The starting design is a 125-residue nanobody (VHH), modelled against a metallophosphoesterase family protein from Deinococcus, or possibly one domain of it.

Target sequence: MKIAAFGDVHGNRHALEAIVRDIGWFTPDVWVNLGDSLYGGADPAGAWSLLTELRERHHLVEVRGNTDERLGTPLAEVTEKRRMLEWLHSVLPRGAGEFVGALPLTRELADGEVLVAHGS

Starting nanobody: QVQLQESGGGLVQAGGSLRLSCAASGRTSSIAIMGWFRQAPGKEREFVAAIQWIVGDTKYVDSVKGRFTISRDNSKNTVYLEMNSLKPEDTAVYYCGAGPPGSPYPIEEGEADYWGQGTQVTVSS

The predicted pose of the binder on its target:
């Protein structure tokens, strides 16, 4: 089983494209997104679009990072960075924030031999 | 299962151009990489070009660089090979090949998991 792991995309579509380009020639069985996918970079919609294509065409396993949890928090409960979160929700498809905020904290692969989690 | 269907082969004069198409059908979610290969009479099949399905990165054999271009149309599950400045030594049966996620075959090394039936390209001098 070939596993390709990446994370901390932070809305950087071009970094994600480079990862998929470089590793994709090895034809991984499973792609692992370690989280923090959308918050912090210039192209969250582009990053979301590429992740969606990975989910549809390949086996993509994902776990929740800290900024995914923040993006999944209802705006009424947000105490800082509200304008950034409002902007993110405005440029992302409806439900994208809820999707990444609802991802599990951990996943198991290879019949329990591999544990996947976001690092601090 | 993936089915691959080539088209666009034919007879052309040296210096001419052809465009090959390969349409994929069936479980197209099982495609990570697609490529073109060719087999001249009495020779082994050789790699020509390949493209990654998602991000469109490409690889070519040195003898076709600058003359051939591989491209894809994701909406049609189709890859193309634009062949320009054709030479008599480009004469071969051209095959489309595809590799799924987890394929043990590096496609640029001449192997693939799925194959089309081939299309003849003949370049006359």
């Amino acid at each position: 089983m070939k596993i390709a792991a990446f994370g901390d995309v932070h809305g950087n579509r071009h970094a994600l494209e480079a990862i998929v380009r470089d590793i994709g020639w090895f034809t991984p069985d499973v792609w692992v997104n370690l989280g923090d996918s959308l918050y912090g970079g210039a192209d969250p919609a582009g990053a979301w679009s590429l992740l969606t294509e990975l989910r549809e065409r390949h086996h993509l396993v994902e776990v929740r990072g800290n900024t995914d949890e923040r993006l999944g928090t209802p705006l009424a409960e947000v105490t800082e960075k509200r304008r950034m979160l409002e902007w993110l929700h405005s440029v992302l498809p409806r439900g994208a924030g809820e999707f990444v905020g609802a991802l599990p904290l951990t996943r198991e692969l290879a019949d329990g031999e591999v544990l996947v989690a976001h690092g601090s | 299962q993936v089915q691959l269907q080539e088209s666009g082969g034919g007879l052309v004069q040296a210096g001419g151009s052809l465009r090959l198409s390969c349409a994929a059908s069936g479980r197209t979610s099982s495609i990570a990489i697609m490529g073109w290969f060719r087999q001249a009479p009495g020779k082994e099949r050789e790699f020509v070009a390949a493209i990654q399905w998602i991000v469109g990165d490409t690889k070519y054999v040195d003898s076709v660089k600058g003359r051939f271009t591989i491209s894809r149309d994701n909406s049609k599950n189709t890859v193309y090979l634009e062949m320009n400045s054709l030479k008599p030594e480009d004469t071969a049966v051209y095959y489309c090949g595809a590799g799924p996620p987890g394929s043990p075959y590096p496609i640029e090394e001449g192997e693939a998991d799925y194959w089309g039936q081939g299309t003849q390209v003949t370049v006359s001098s």

Residues are numbered sequentially along each chain, not by an antibody scheme. All structures and binding effects here are predicted by computation, not measured in a laboratory.

The binder's CDR2 loop lies across two target helices. Its A50, Q52, D57 and K59, joined by I33 from CDR1, surround the target's W25. Binder V55 rests on target V20 and R21, while binder W53 and I54 meet the second helix, around target E53 to R57. In CDR3, G102 and S103 make backbone hydrogen bonds to the target's T27, and S103 also reaches target K2.

Each step makes one or two swaps in the running best, initially this design, and is compared with it.

## Step 1: positions 50 and 51

What do A50I and I51W do, given that binder A50 packs against target W25 and I51 only grazes it? The pair is predicted to be strongly deleterious, with no reliable binding pose. Both swaps add bulk, so crowding is plausible, though either could be responsible.

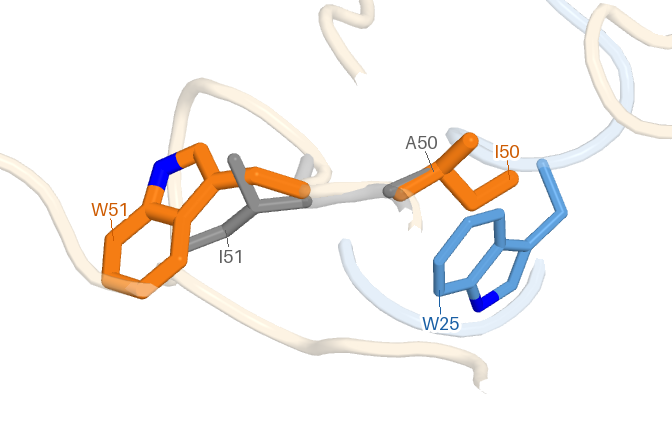
A50I and I51W beside target W25, with old side chains in gray, new ones in orange and target residues in blue. Each close-up shows one of several predicted models, with close polar atoms joined by dashes; the text counts only contacts that most of the models share.

## Step 2: position 59

Binder K59 leans on target W25, so how does K59L fare? It comes out behind in the prediction. Leucine still touches W25, but binder I33 and I54 lose contact with target T27 and H58, respectively, while new polar contacts form elsewhere. Lysine's longer reach, or its charge beside an aromatic ring, may suit this spot better.

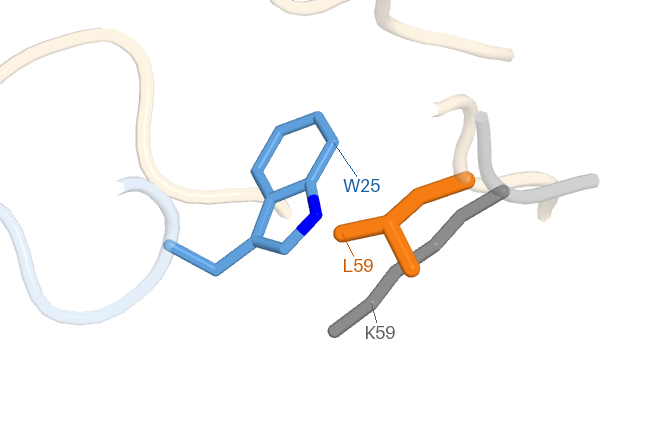
K59L beside target W25.

## Step 3: position 100

Does P100V matter, when binder P100 hardly reaches target T27? It is predicted to be beneficial and joins the running best. Valine is just as marginal a contact, but the backbones of binder T28 and I31 now hydrogen-bond to target R57, while binder N74 loses its bond to target E53. The gain may be indirect, with a freer CDR3 letting the nanobody settle differently.

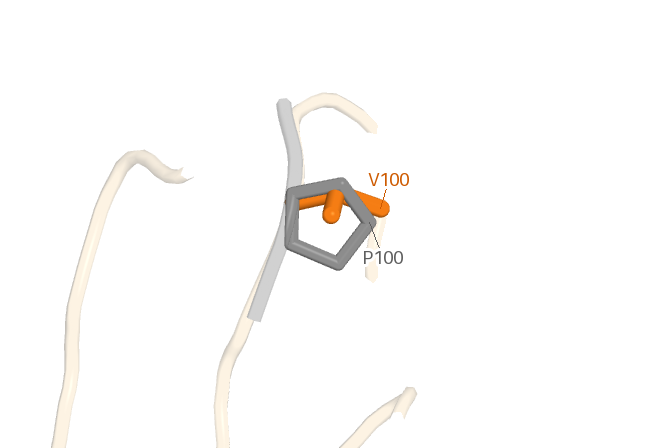
P100V, with no target residue near enough to be drawn.

## Step 4: positions 102 and 103

Binder G102 and S103 bond through their backbones to target T27, and S103 to target K2 as well. What follows from G102Y with S103T? The variant falls far behind in the prediction and has no dependable pose. Close backbone pairing may need small residues, and glycine can adopt shapes that tyrosine cannot, but the two swaps are not separated.

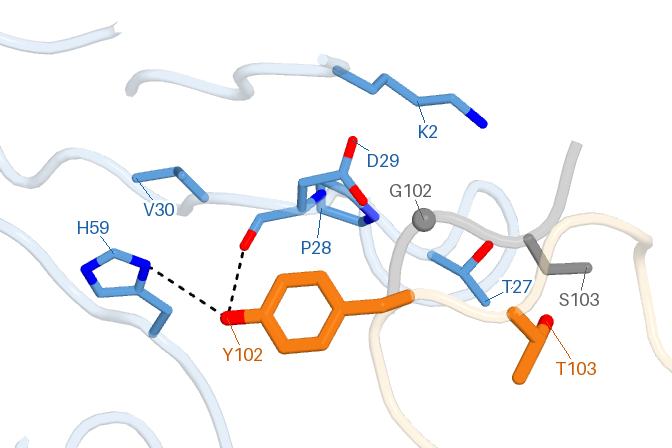
G102Y and S103T near target K2, T27, P28 and D29.

## Step 5: positions 52 and 101

Binder Q52 packs on target R21 and W25 and hydrogen-bonds to the R21 backbone, while P101 skims target T27, P28, D29 and H58. How do Q52L and P101D compare? They come out ahead in the prediction, and both are carried forward.

L52 gives up the hydrogen bond but covers target R21, G24 and W25, and D101 packs against and hydrogen-bonds to target H58. Leucine plausibly fits the space over a helix glycine, and aspartate is a natural partner for histidine. Either or both could supply the gain.

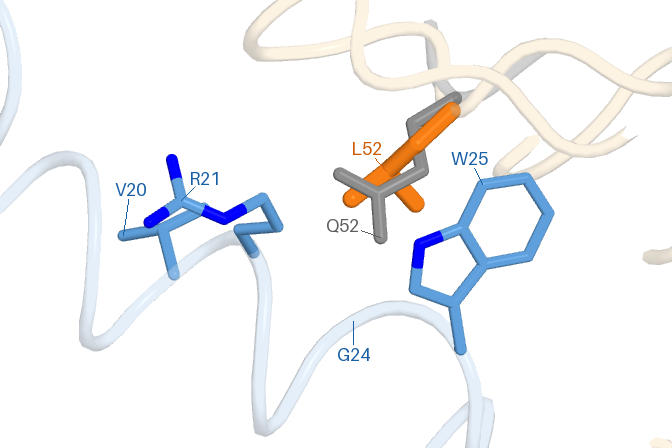
Q52L among target V20, R21, G24 and W25.

## Step 6: positions 31 and 52

What about I31L with L52P, where binder I31 bonds through its backbone to target R57 and L52 covers target R21, G24 and W25? The predicted effect is severely deleterious, and no trustworthy pose emerges. Proline is the likelier culprit, since it shortens the side chain and constrains CDR2, but I31L is not tested alone.

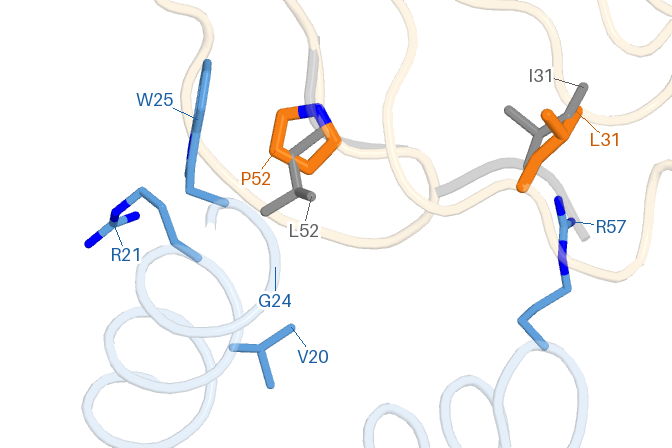
L52P and I31L with target V20, R21, G24, W25 and R57.

## Step 7: positions 50 and 54

Binder A50 touches target W25, and binder I54 touches target V20, L50, E53 and L54. How do A50V and I54V perform? Together they come out behind in the prediction. V50 keeps the W25 contact, while V54 holds target V20 and L54 and gains R57, but loses L50 and E53. The shorter side chain may fill the space between the helices less well, or V50 may crowd the tryptophan.

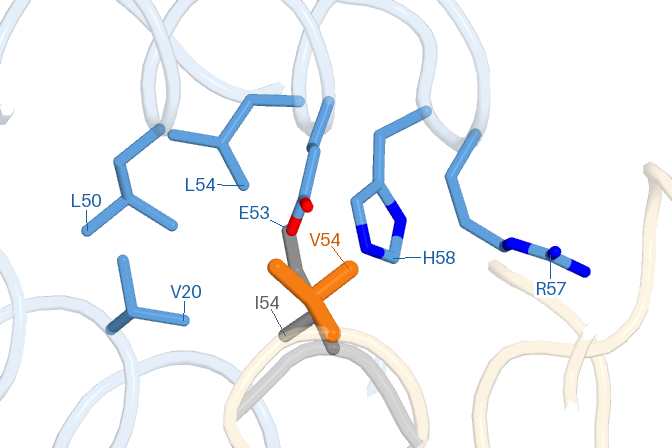
I54V among target V20, L50, E53, L54 and R57.

## Step 8: positions 52 and 57

Binder L52 and D57 both pack on target R21 and W25, and D57 also hydrogen-bonds to W25. What happens with L52N and D57P? The pair is predicted to be highly deleterious. N52 only brushes target V20 and G24, and P57 makes just a backbone hydrogen bond to R21. Both positions let go of W25, which probably outweighs binder F47 now touching it.

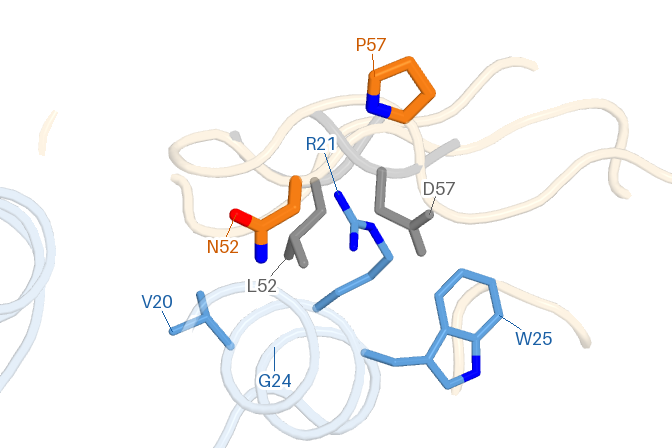
L52N and D57P near target V20, R21, G24 and W25.

## Step 9: position 52

How does L52A on its own affect a position that spans target R21, G24 and W25? It lands far behind in the prediction. Alanine reaches only W25, suggesting that the binder needs enough nonpolar bulk here to cover the helix surface.

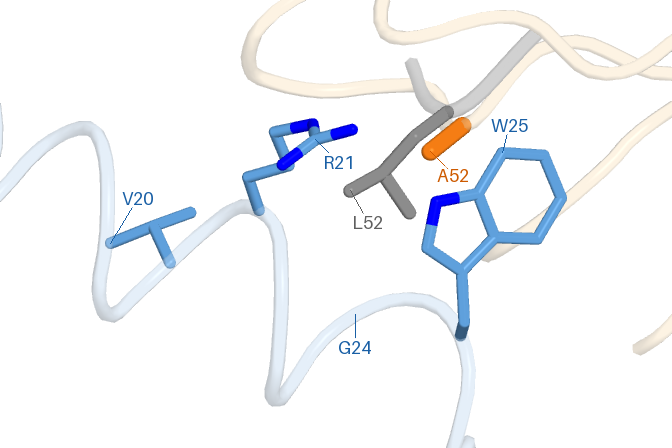
L52A facing target V20, R21, G24 and W25.

## Step 10: positions 52 and 57

Suppose L52K and D57S replace those same two binder residues that flank target R21 and W25? The result is predicted to be strongly deleterious, leaving no credible pose. Adding a positive charge and removing a negative one beside an arginine could both hurt, though this step cannot tell them apart.

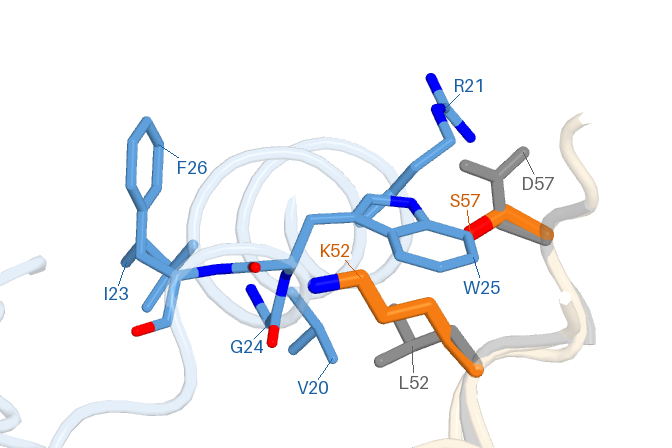
L52K and D57S, overlaid on the earlier design's pose, near target R21, G24 and W25.

## Step 11: positions 51 and 109

Binder I51 scarcely meets target W25, and E109 has no steady target contact. What comes of I51L with E109S? The pair is predicted to be beneficial and becomes part of the running best. Neither new residue gains a contact, while binder T28 loses its bond to target R57 and binder I54 parts from target L54. The contacts do not explain this gain.

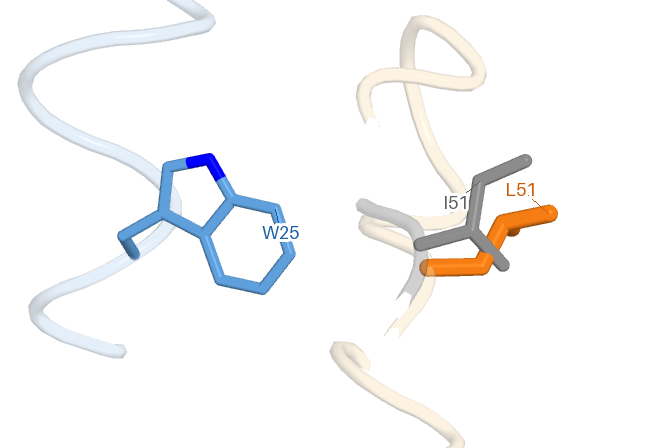
I51L near target W25.

## Step 12: positions 51 and 103

With binder L51 at the fringe of target W25 and S103 backbone-bonded to target K2 and T27, what do L51F and S103P do? They come out far behind in the prediction. F51 remains peripheral, while P103 loses both bonds and only grazes target D29. Proline has no backbone NH to donate, which could explain the loss, although the bulkier F51 may contribute.

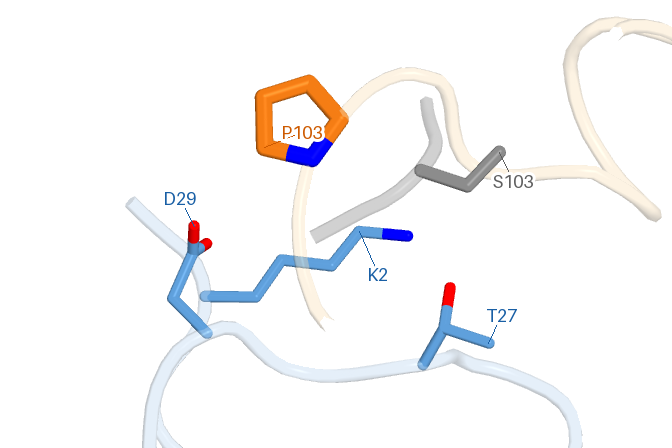
S103P near target K2, T27 and D29.

## Step 13: positions 52 and 100

Binder L52 covers target R21, G24 and W25, and V100 lies just within reach of target T27. Where do L52I and V100M leave the design? It ends up behind in the prediction. Both new residues keep their predecessors' contacts, and a few more appear elsewhere, so contacts offer no clear explanation. Isoleucine's different branching or methionine's effect on CDR3 might matter.

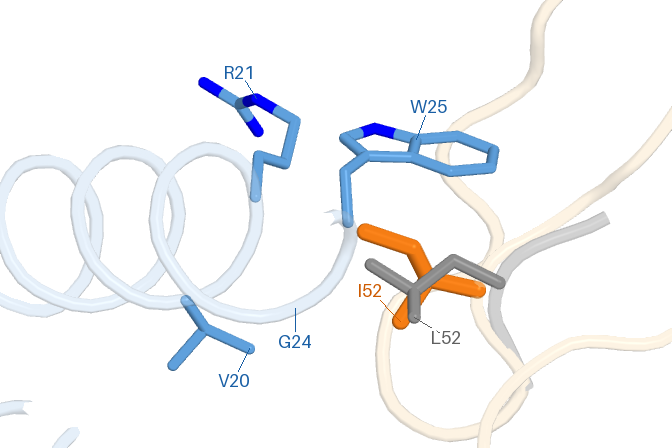
L52I beside target V20, R21, G24 and W25.

## Step 14: positions 53 and 55

How do W53Y and V55W fare, where binder W53 lies against target R57 and V55 against target V20 and R21? The predicted effect is large and deleterious. Y53 keeps R57, but W55 moves to target E17 and L50, and binder D101 stops packing on target H58. Tryptophan may be too big for valine's place, though the smaller ring at 53 could also cost something.

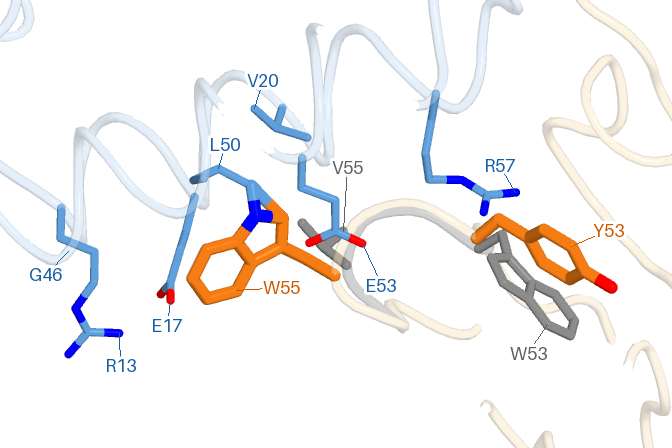
V55W and W53Y with target E17, V20, L50, E53 and R57.

## Step 15: position 52

What does L52K do alone, replacing the binder leucine over target R21, G24 and W25? It trails far behind in the prediction, with no reliable pose. Lysine is thus disruptive even with binder D57 intact, probably because it puts a positive charge on a largely nonpolar patch next to an arginine.

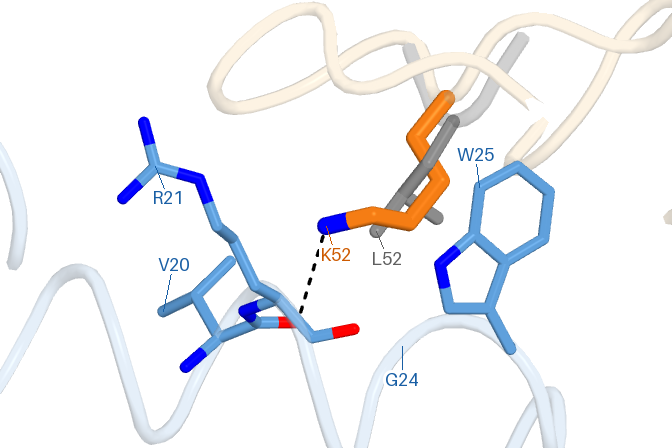
L52K by target V20, R21, G24 and W25.

## Step 16: position 54

Binder I54 now packs on target V20 and E53, so what is the effect of I54K? It is predicted to be sharply deleterious. Lysine loses V20 and makes only glancing contact with E53, despite their opposite charges. This spot appears to reward hydrophobic packing more than a possible salt bridge.

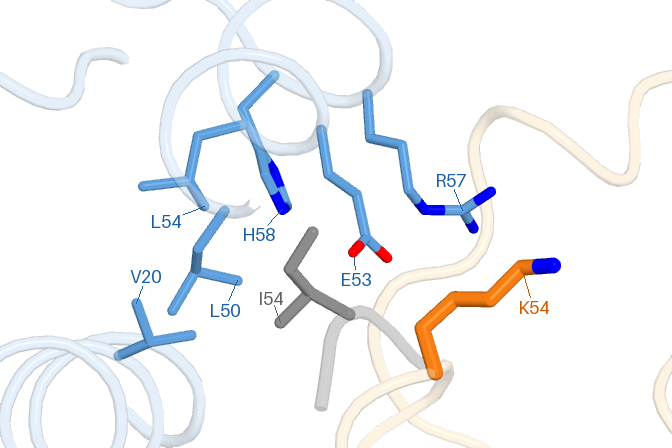
I54K among target V20, L50, E53, L54 and R57.

## Step 17: positions 52 and 54

What if L52Y replaces the binder leucine over target R21, G24 and W25, and I54T the isoleucine against target V20 and E53? The variant comes out far behind in the prediction, and its pose cannot be trusted. Tyrosine may be too bulky and threonine too small and polar, but their effects are not isolated.

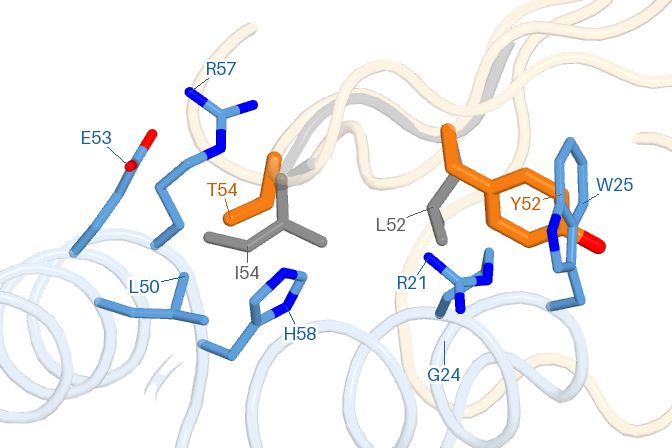
I54T and L52Y, overlaid on the earlier design's pose, near target R21, G24, W25, L50, E53 and R57.

## What the target wants

The best design overall comes from step 11 and carries I51L, Q52L, V100 and D101 in place of the two prolines (P100V and P101D), and E109S. It is far ahead of the start in the prediction, with a confidently modelled interface.

Final nanobody: QVQLQESGGGLVQAGGSLRLSCAASGRTSSIAIMGWFRQAPGKEREFVAALLWIVGDTKYVDSVKGRFTISRDNSKNTVYLEMNSLKPEDTAVYYCGAGVDGSPYPIESGEADYWGQGTQVTVSS

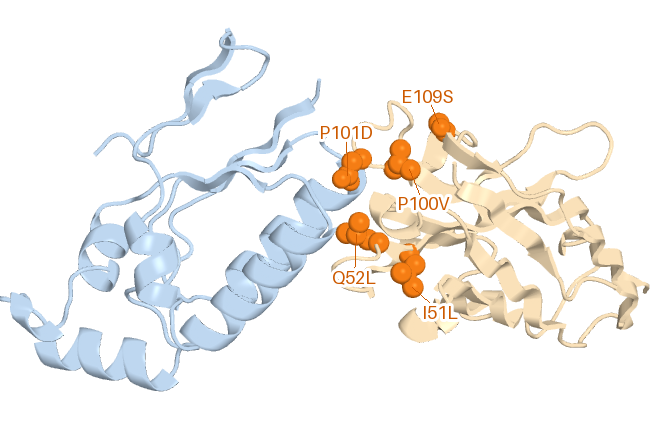
The whole final complex, with the target in pale blue, the binder in pale orange and side chains that differ from the start as orange spheres.

The predictions favor a close, mostly nonpolar fit around the target's W25, made by binder I33, A50, L52, D57, K59 and I107. Leucine is the preferred residue at binder 52, where it also covers target R21 and G24. Aspartate at 57 adds a hydrogen bond to W25, and lysine does better than leucine at 59. Alongside, the favored design has medium-sized aliphatic residues at binder 54 and 55 against target V20, and a tryptophan at 53 against target R57.

In CDR3, the predictions favor valine over proline at 100. The best design also pairs binder D101 with target H58 and keeps the small G102 and S103 for backbone bonds at target T27 and K2.

The clearest swaps to avoid are alanine or lysine at binder 52 and lysine at 54. On the weaker evidence of paired swaps, the predictions also disfavor extra bulk at binder 50, 51, 55 and 102, and proline at 52, 57 or 103.